The starting design is a nanobody modelled against large ribosomal subunit protein eL33 from the TACK group of archaea.

Target sequence: MIRAPGLIISFRRGPRYQYNRQVLIKILDENIPRRSLVGARVEYVDKHGNRYVGRIVRVHGKGWNNVYRAIFYHGLPGQAINSRVVVIKK

Starting nanobody: EVQLVESGGGVVQPGGSLRLSCVASRIDVSRTVMAWYRQTPGNQRDWLATIFRDGTKDYADSVKGRFTVSRDNAKNTVYLQMNSLRPEDTALYYCRDLIKDYWGQGTLVTVSS

Predicted structure:
């Protein structure tokens, strides 16, 4: 089981939807093999203790900057930018 | 332009303590996310600890309970307090601005008896 700390660096949007479910996550541990976190669970907890859950869906770009695209099941608040997340893979 | 300067490294016996400092210039440590890493020759850098904008802290399992990251906004400085040091903690220690992706030059810590 891998627990990797990450940082939400931006929101992304789909072409037809205006919701903040899709984010870029920078993984802080640079020893994790590229692409190995695809499919991993991601968790964000806001300052009120609300838990948001999502999944890593792909490596972002070429993956050289250790960034992944994740989709959360529910929209994140705007203050999630530059906040801590935990990425968990069995 | 942006500089991160680590200091406080040295030689210490097992079980000892050191406090590392990372003084930043041209960035505000309170408005970014700062981290500590270490590296031994021939190996990749290991993440150790992060202090987020809101003061939340996160640690690698290998150092949890022994290392503490902290920040002094008035001095624009981030610290790594290292306790119960072991020979395997011997490394070059770096601070990093995770948002702008700047690295310091590193400070050497040697733990030996």
């Amino acid at each position: 089981m891998i627990r990797a700390p990450g940082l939400i660096i931006s929101f992304r949007r789909g072409p037809r939807y205006q919701y903040n479910r899709q984010v870029l996550i920078k993984i802080l541990d640079e020893n994790i093999p590229r692409r190995s976190l695809v499919g991993a669970r991601v968790e964000y907890v806001d300052k009120h203790g609300n838990r948001y859950v999502g999944r890593i869906v792909r490596v972002h770009g070429k993956g050289w900057n250790n960034v992944y695209r994740a989709i959360f099941y529910h929209g994140l608040p705007g203050q999630a930018i530059n906040s801590r997340v935990v990425v968990i893979k069995k | 332009e942006v500089q991160l300067v680590e200091s406080g490294g040295g030689v210490v016996q097992p079980g000892g303590s050191l406090r590392l400092s990372c003084v930043a210039s041209r960035i505000d440590v309170s408005r970014t996310v700062m981290a500590w890493y270490r590296q031994t020759p021939g190996n990749q850098r290991d993440w150790l600890a992060t202090i987020f904008r809101d003061g939340t802290k996160d640690y690698a399992d290998s150092v949890k309970g022994r290392f503490t990251v902290s920040r002094d906004n008035a001095k624009n400085t981030v610290y790594l307090q290292m306790n119960s040091l072991r020979p395997e903690d011997t490394a070059l220690y770096y601070c990093r601005d995770l948002i702008k992706d700047y690295w310091g030059q590193g400070t050497l810590v040697t733990v030996s008896s």

Every structure and outcome here is a computed prediction, untested by experiment. Residues are numbered sequentially along each chain, not by an antibody scheme.

The nanobody's CDR1 and CDR2 loops lie against target strands bearing Leu7 and Asn82 to Arg84. Its framework meets the target's Pro5, Leu28 and Asn31, while CDR3 forms salt bridges with the target's Lys26 and Glu30. Each variant carries substitutions in the incumbent, the best nanobody so far, and is compared with it.

## Variant 1

Problem: The binder's Phe52, in CDR2, packs against target Leu7, Ser83 and Arg84. Comment on whether phenylalanine 52 to methionine favours or disfavours predicted binding.

Solution: It does neither, and the starting design stays. Met52 loses target Ser83 but keeps Leu7 and Arg84, so a long hydrophobic chain can apparently stand in for the ring.

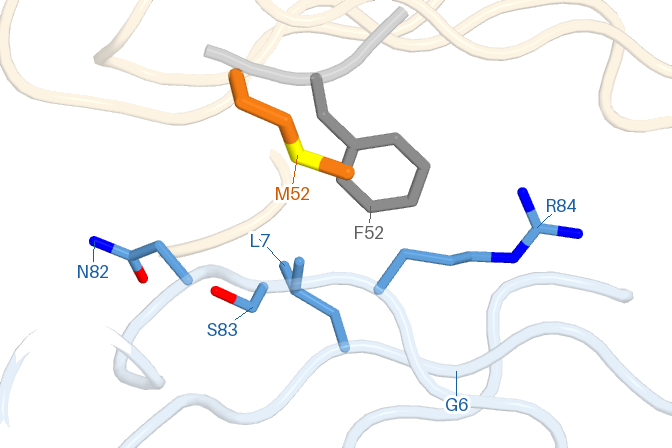
Phenylalanine 52 to methionine near target Leu7, Ser83 and Arg84, with the old side chain gray, the new one orange and the target blue. The close-ups each come from a single predicted structure, whose polar contacts are dashed; the text goes by what most predictions agree on, which may be fewer bonds.

## Variant 2

Problem: The binder's Thr32, in CDR1, has no steady target contact, and Thr56, in CDR2, grazes target Arg84. Can a variant with threonine 32 to serine and threonine 56 to valine out-bind the incumbent in the model?

Solution: Yes, it can, and both substitutions carry forward. Ser32 and Val56 engage the target no more than their predecessors, so the contacts neither explain the gain nor assign the credit.

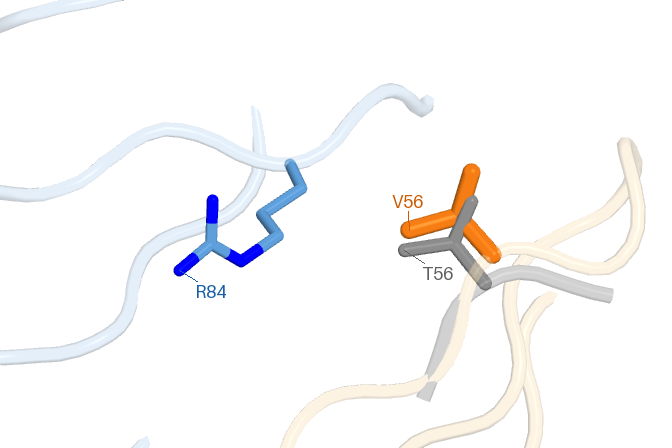
Threonine 56 to valine beside target Arg84.

## Variant 3

Problem: The binder's Phe52 rests on target Leu7, Ser83 and Arg84, and Ile99, in CDR3, on target Asn82. Does combining phenylalanine 52 to arginine with isoleucine 99 to leucine compromise predicted binding?

Solution: Yes, it compromises it. Arg52 leaves target Leu7 and Arg84, lying against Asn82 and hydrogen bonding to Ser83, while Leu99 moves to target Ile9. Lost hydrophobic cover over Leu7 may matter, but either substitution could be responsible.

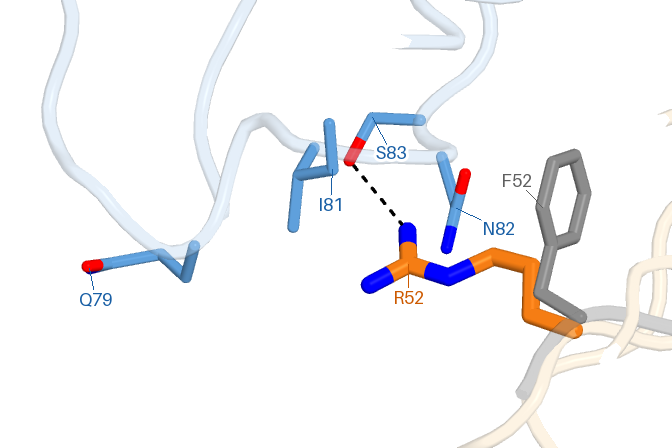
Phenylalanine 52 to arginine near target Asn82 and Ser83, with the old binder laid onto the new pose.

## Variant 4

Problem: The binder's Phe52 covers target Leu7, Ser83 and Arg84. Should phenylalanine 52 to glutamine be avoided?

Solution: Yes, predicted binding drops sharply. Gln52 only brushes target Asn82, Ser83 and Arg84, and the binder's Thr50 and Ile99 lose their packing. A polar amide is probably a poor partner for Leu7.

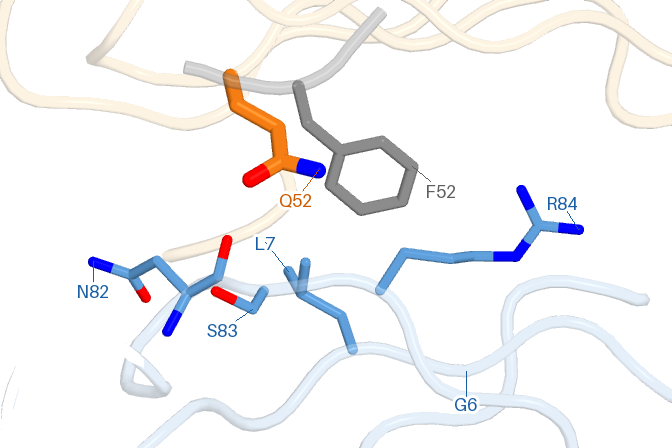
Phenylalanine 52 to glutamine near target Leu7 and Asn82 to Arg84.

## Variant 5

Problem: Phenylalanine 52 to tyrosine adds a hydroxyl to the binder ring that touches target Leu7, Ser83 and Arg84. Is it tolerated without loss of predicted affinity?

Solution: Yes, and modelled affinity even improves, so Tyr52 joins the incumbent. The ring still packs against target Leu7 and Arg84, though no longer Ser83. No new contact accounts for the gain.

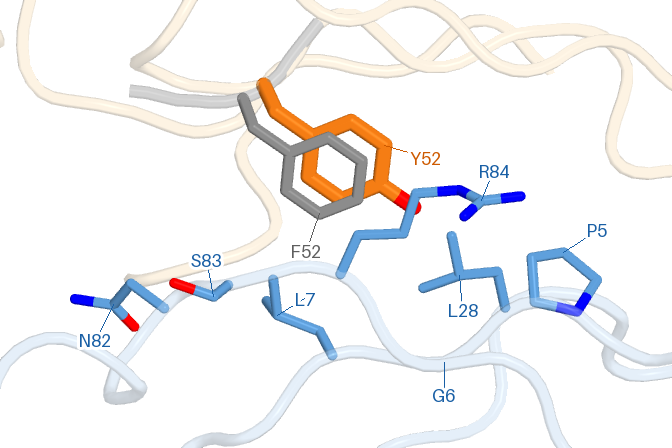
Phenylalanine 52 to tyrosine near target Gly6, Leu7 and Arg84.

## Variant 6

Problem: The binder's Tyr52 lies on target Leu7 and Arg84, and Arg53 touches target Asn82 and hydrogen bonds to the Ile81 backbone. In CDR3, Arg96 pairs with target Glu30 and Asp101 with target Lys26. Comment on the predicted effect of combining tyrosine 52 to glutamate, arginine 53 to serine, arginine 96 to histidine and aspartate 101 to glutamate.

Solution: The combination strongly disfavours modelled binding. No reliable placement emerges, so there are no contacts to interpret, and the blame cannot be divided.

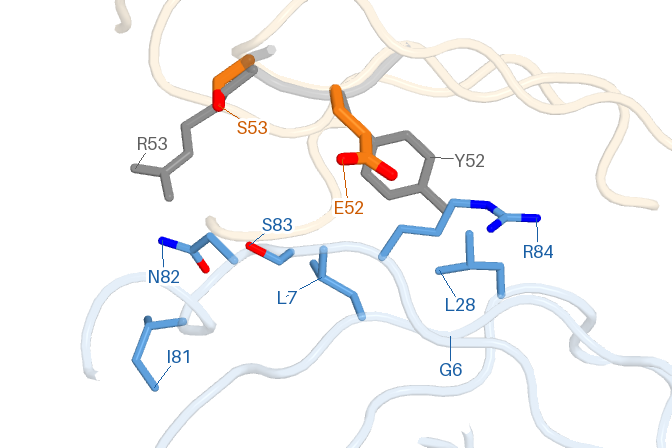
Tyrosine 52 to glutamate and arginine 53 to serine, laid onto the earlier pose near target Leu7, Ile81, Asn82 and Arg84.

## Variant 7

Problem: The binder's Ile99 packs against target Asn82. Can the isoleucine 99 to arginine variant out-bind the incumbent in the model?

Solution: Yes, it can, and it becomes the incumbent. Arg99 lies along target Ile9 and hydrogen bonds to both its backbone and Asn82. The binder's Tyr52 also gains a hydrogen bond to the target's Gly6 backbone, although Arg53 and Leu98 lose theirs to the target. Arginine's reach and hydrogen-bond donors likely suit this partly polar site.

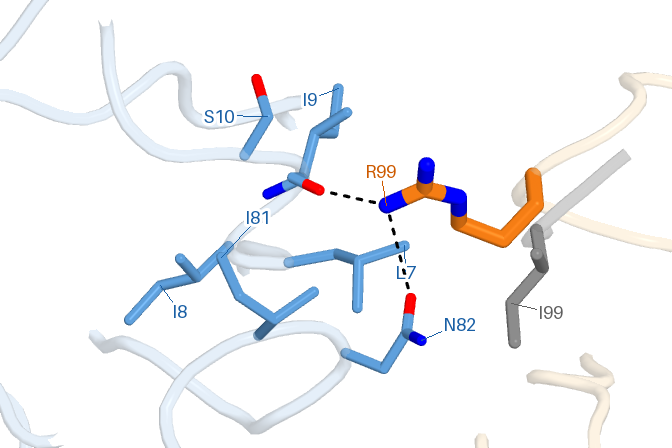
Isoleucine 99 to arginine near target Ile9 and Asn82.

## Variant 8

Problem: The binder's Tyr52 now bonds to the target's Gly6 backbone and covers Leu7, Ser83 and Arg84. Does tyrosine 52 to serine compromise predicted binding?

Solution: Yes, severely. Ser52 merely skims target Asn82, and the binder's Thr50, Arg53 and Arg99 lose packing too. A hydroxyl seems of little use without the ring that extends it and fills the space.

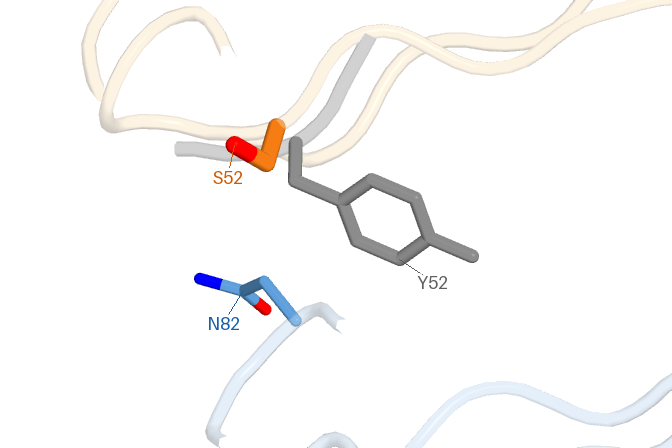
Tyrosine 52 to serine near target Asn82, with the old binder laid onto the new pose.

## Variant 9

Problem: The binder's Val33, in CDR1, touches target Leu7 and Asn82. Should valine 33 to leucine be avoided?

Solution: Yes, predicted binding falls steeply. Leu33 keeps the same partners, but the binder's Tyr52 loses its bond to target Gly6, and Thr50 leaves target Leu28. The extra bulk may displace these neighbours.

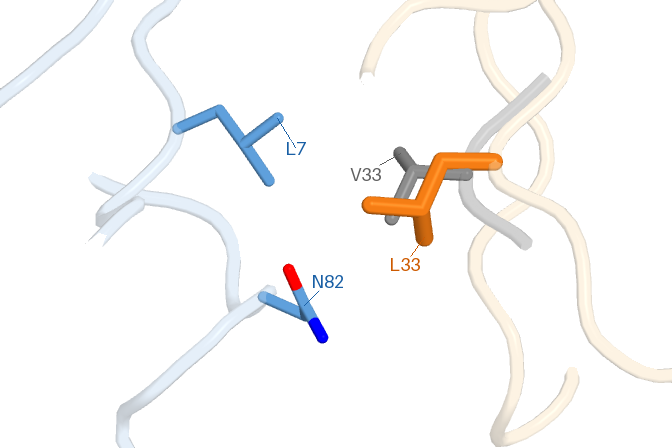
Valine 33 to leucine beside target Leu7 and Asn82.

## Variant 10

Problem: The binder's Arg96 forms a salt bridge with target Glu30, close to the like-charged target Lys26. Is arginine 96 to lysine tolerated without loss of predicted affinity?

Solution: No, modelled affinity is lost. Lys96 keeps both the salt bridge and the like-charged neighbour, so the contacts leave the loss unexplained. Arginine's broader, more spread-out charge may fit better here.

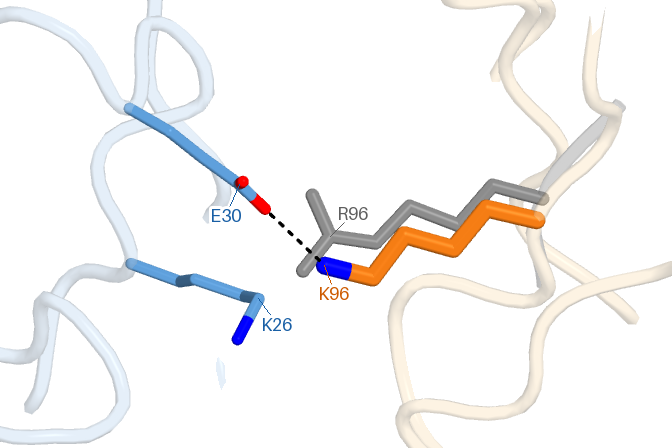
Arginine 96 to lysine near target Lys26 and Glu30.

## Variant 11

Problem: The binder's Tyr52 spans target Gly6, Leu7, Ser83 and Arg84, Arg53 touches Asn82, Val56 grazes Arg84, and Arg99 bonds to Ile9 and Asn82. Comment on the predicted effect of combining tyrosine 52 to aspartate, arginine 53 to lysine, valine 56 to leucine and arginine 99 to lysine.

Solution: The set heavily disfavours modelled binding. Lys53 bonds to the target backbone at Gln79 and Ile81, but Asp52, Leu56 and Lys99 make only glancing contact. Lost interactions at binder positions 52 and 99 are plausible causes, though neither is isolated.

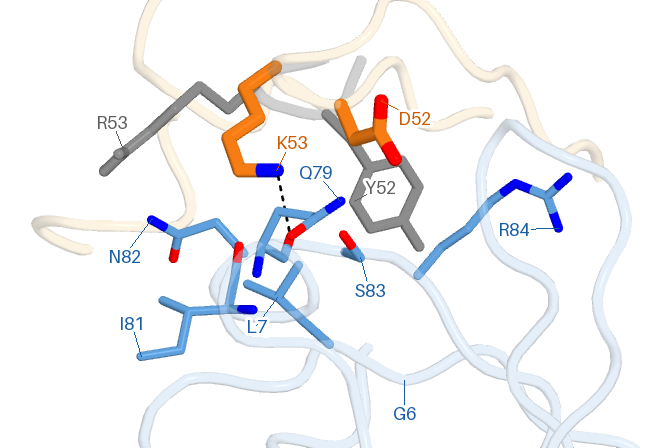
Tyrosine 52 to aspartate and arginine 53 to lysine near target Leu7, Gln79, Ile81 and Asn82.

## Variant 12

Problem: The binder's Tyr52 bonds to target Gly6 and packs against Leu7, Ser83 and Arg84. Can the tyrosine 52 to glutamate variant out-bind the incumbent in the model?

Solution: No, it falls far short, with no dependable binding position. Target Arg84 might attract an acid, but placing a charge against Leu7 probably costs more than it returns.

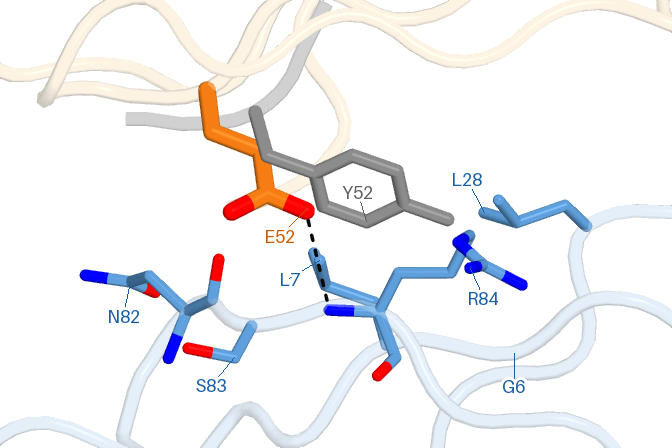
Tyrosine 52 to glutamate near target Gly6, Leu7 and Arg84.

## Variant 13

Problem: The binder's Asp58, in CDR2, packs against target Arg84 and forms a salt bridge with it. Does aspartate 58 to proline compromise predicted binding?

Solution: No, it roughly matches the incumbent, which stays. Pro58 trades target Arg84 for Pro5. Some packing elsewhere disappears, but the binder's Arg31 backbone bonds to target Asn82 and Trp47 reaches target Asp29. These gains may offset the lost salt bridge.

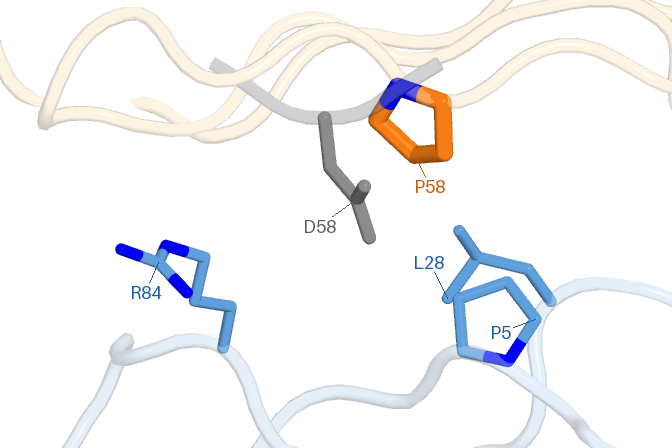
Aspartate 58 to proline near target Pro5 and Arg84.

## Variant 14

Problem: The binder's Arg53 rests on target Asn82, and Arg99 bonds to target Ile9 and Asn82. Should arginine 53 to glutamine together with arginine 99 to tyrosine be avoided?

Solution: Yes, predicted binding drops greatly, and no convincing complex forms. A rigid ring may be unable to reproduce Arg99's hydrogen bonds, but the two effects cannot be separated.

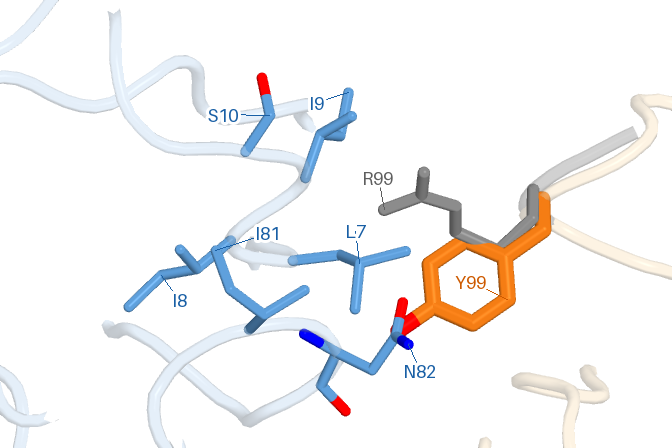
Arginine 99 to tyrosine, laid onto the earlier pose near target Ile9 and Asn82.

## Variant 15

Problem: The binder's Asp58 pairs its charge with target Arg84. Is aspartate 58 to asparagine tolerated without loss of predicted affinity?

Solution: No, modelled affinity declines. Asn58 still touches target Arg84 but cannot form the salt bridge. Unlike proline, it brings no new contacts, which suggests the charge matters unless something compensates.

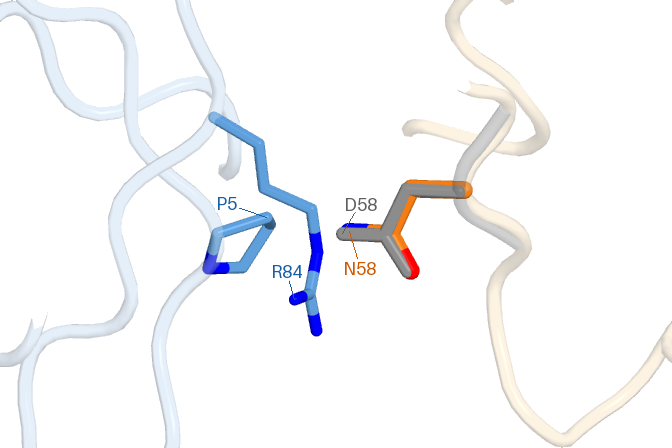
Aspartate 58 to asparagine near target Pro5 and Arg84.

## Variant 16

Problem: The binder's Tyr52 covers target Leu7, Ser83 and Arg84 and bonds to the Gly6 backbone. Comment on whether tyrosine 52 to phenylalanine favours or disfavours predicted binding.

Solution: It disfavours modelled binding. Phe52 preserves the packing and loses only the hydrogen bond. The hydroxyl therefore seems useful, although tyrosine's advantage in variant 5 appears without that bond.

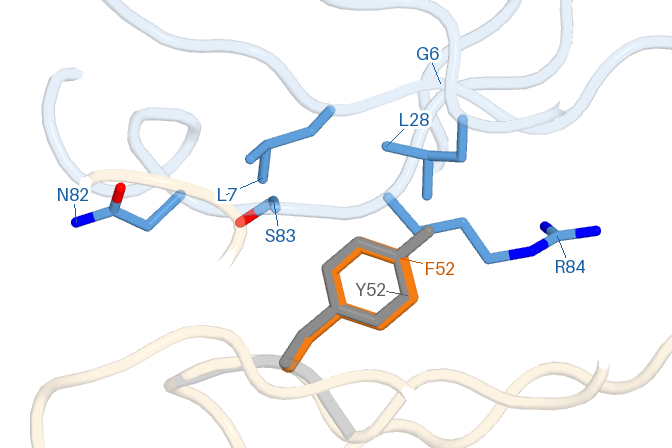
Tyrosine 52 to phenylalanine near target Gly6, Leu7, Ser83 and Arg84.

## Variant 17

Problem: The binder's Arg99 lies along target Ile9, bonding to its backbone and to Asn82. Can the arginine 99 to leucine variant out-bind the incumbent in the model?

Solution: No, it falls short. Leu99 only packs against target Asn82, and the binder's Tyr52 loses its bond to target Gly6. As with isoleucine, a side chain that cannot hydrogen bond appears to underuse this site.

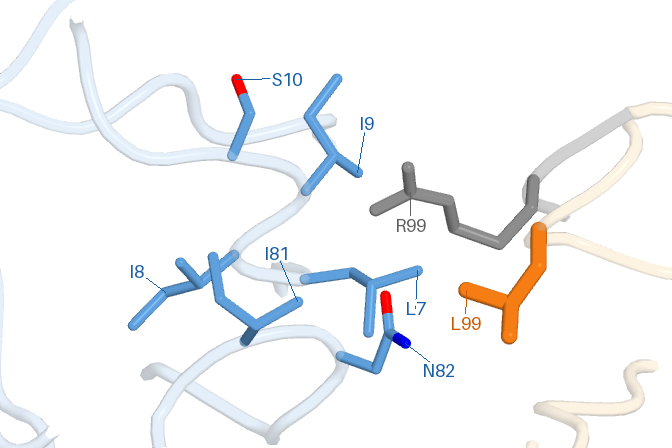
Arginine 99 to leucine near target Ile9 and Asn82.

## Variant 18

Problem: The binder's Ser30 and Ser32, in CDR1, lack steady target contacts. Arg53 touches target Asn82, and Leu98, in CDR3, touches target Leu7 and Leu28. Does combining serine 30 to arginine, serine 32 to threonine, arginine 53 to threonine and leucine 98 to glycine compromise predicted binding?

Solution: No, it is a modelled improvement, and all four carry forward. Thr53 keeps the packing on target Asn82 and adds a hydrogen bond to its backbone. Gly98 makes only faint contact, and Arg30 and Thr32 make no steady one. The new bond may help, but no substitution can be credited alone.

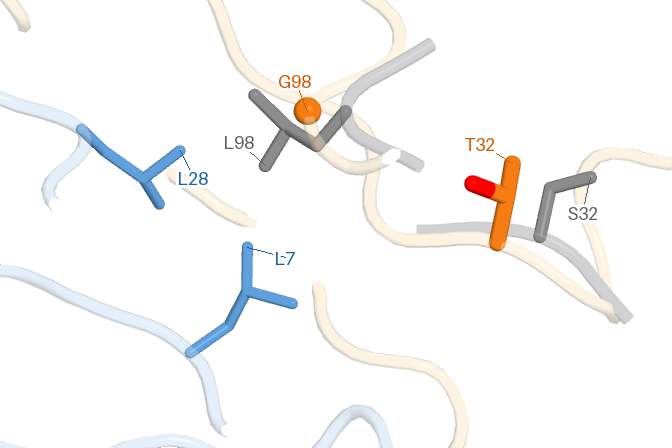
Leucine 98 to glycine and serine 32 to threonine, with target Leu7 and Leu28.

## Variant 19

Problem: In the new incumbent, Tyr52 still bonds to target Gly6 and covers Leu7, Ser83 and Arg84. Should tyrosine 52 to glutamate be avoided here?

Solution: Yes, predicted binding drops sharply, again without a trustworthy placement. The changed surroundings apparently cannot make up for replacing the ring with a charge.

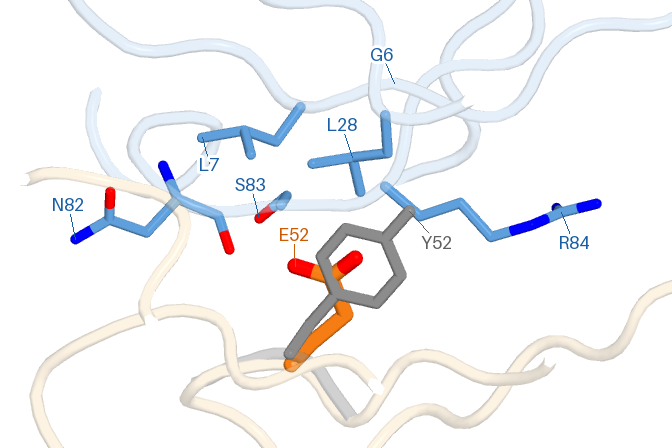
Tyrosine 52 to glutamate, laid onto the earlier pose near target Gly6, Leu7 and Arg84.

## The resulting design

Variant 18 is the best overall, with a confidently modelled interface and far better predicted binding than the start. It carries Arg30, Tyr52, Thr53, Val56, Gly98 and Arg99, while position 32 is back to threonine.

Final nanobody: EVQLVESGGGVVQPGGSLRLSCVASRIDVRRTVMAWYRQTPGNQRDWLATIYTDGVKDYADSVKGRFTVSRDNAKNTVYLQMNSLRPEDTALYYCRDGRKDYWGQGTLVTVSS

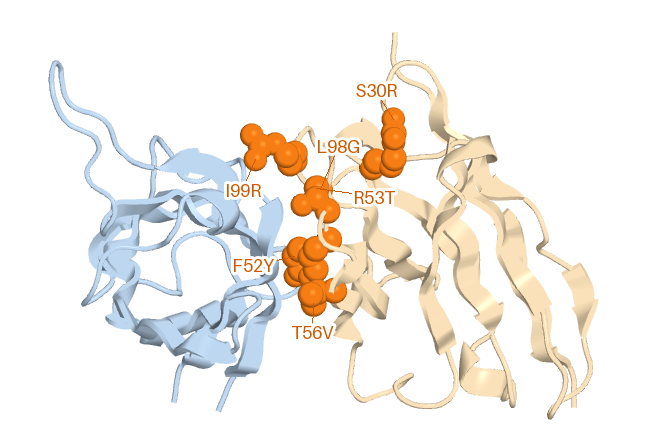
The whole final complex, with the target pale blue, the binder pale orange and the side chains that differ from the start as orange spheres.

## What the target wants

The predictions favour a large, mostly hydrophobic side chain at binder position 52, over target Leu7 and Arg84. Tyrosine does best and can also reach the Gly6 backbone. At binder position 99 they favour arginine, which bonds to target Ile9 and Asn82. Compact valine suits position 33, arginine at 96 suits target Glu30, and aspartate at 58 suits target Arg84, although proline does about as well.

The binder's Thr53, Val56 and Gly98 are supported only as parts of combinations. Its framework contacts around target Pro5, Leu28 and Asn31, and the salt bridge from its Asp101 to target Lys26, persist but are not tested individually.

The predictions argue most strongly against serine, glutamine or an acid at binder position 52, and against leucine at 33. They also disfavour asparagine at 58, lysine at 96, and leucine or isoleucine at 99.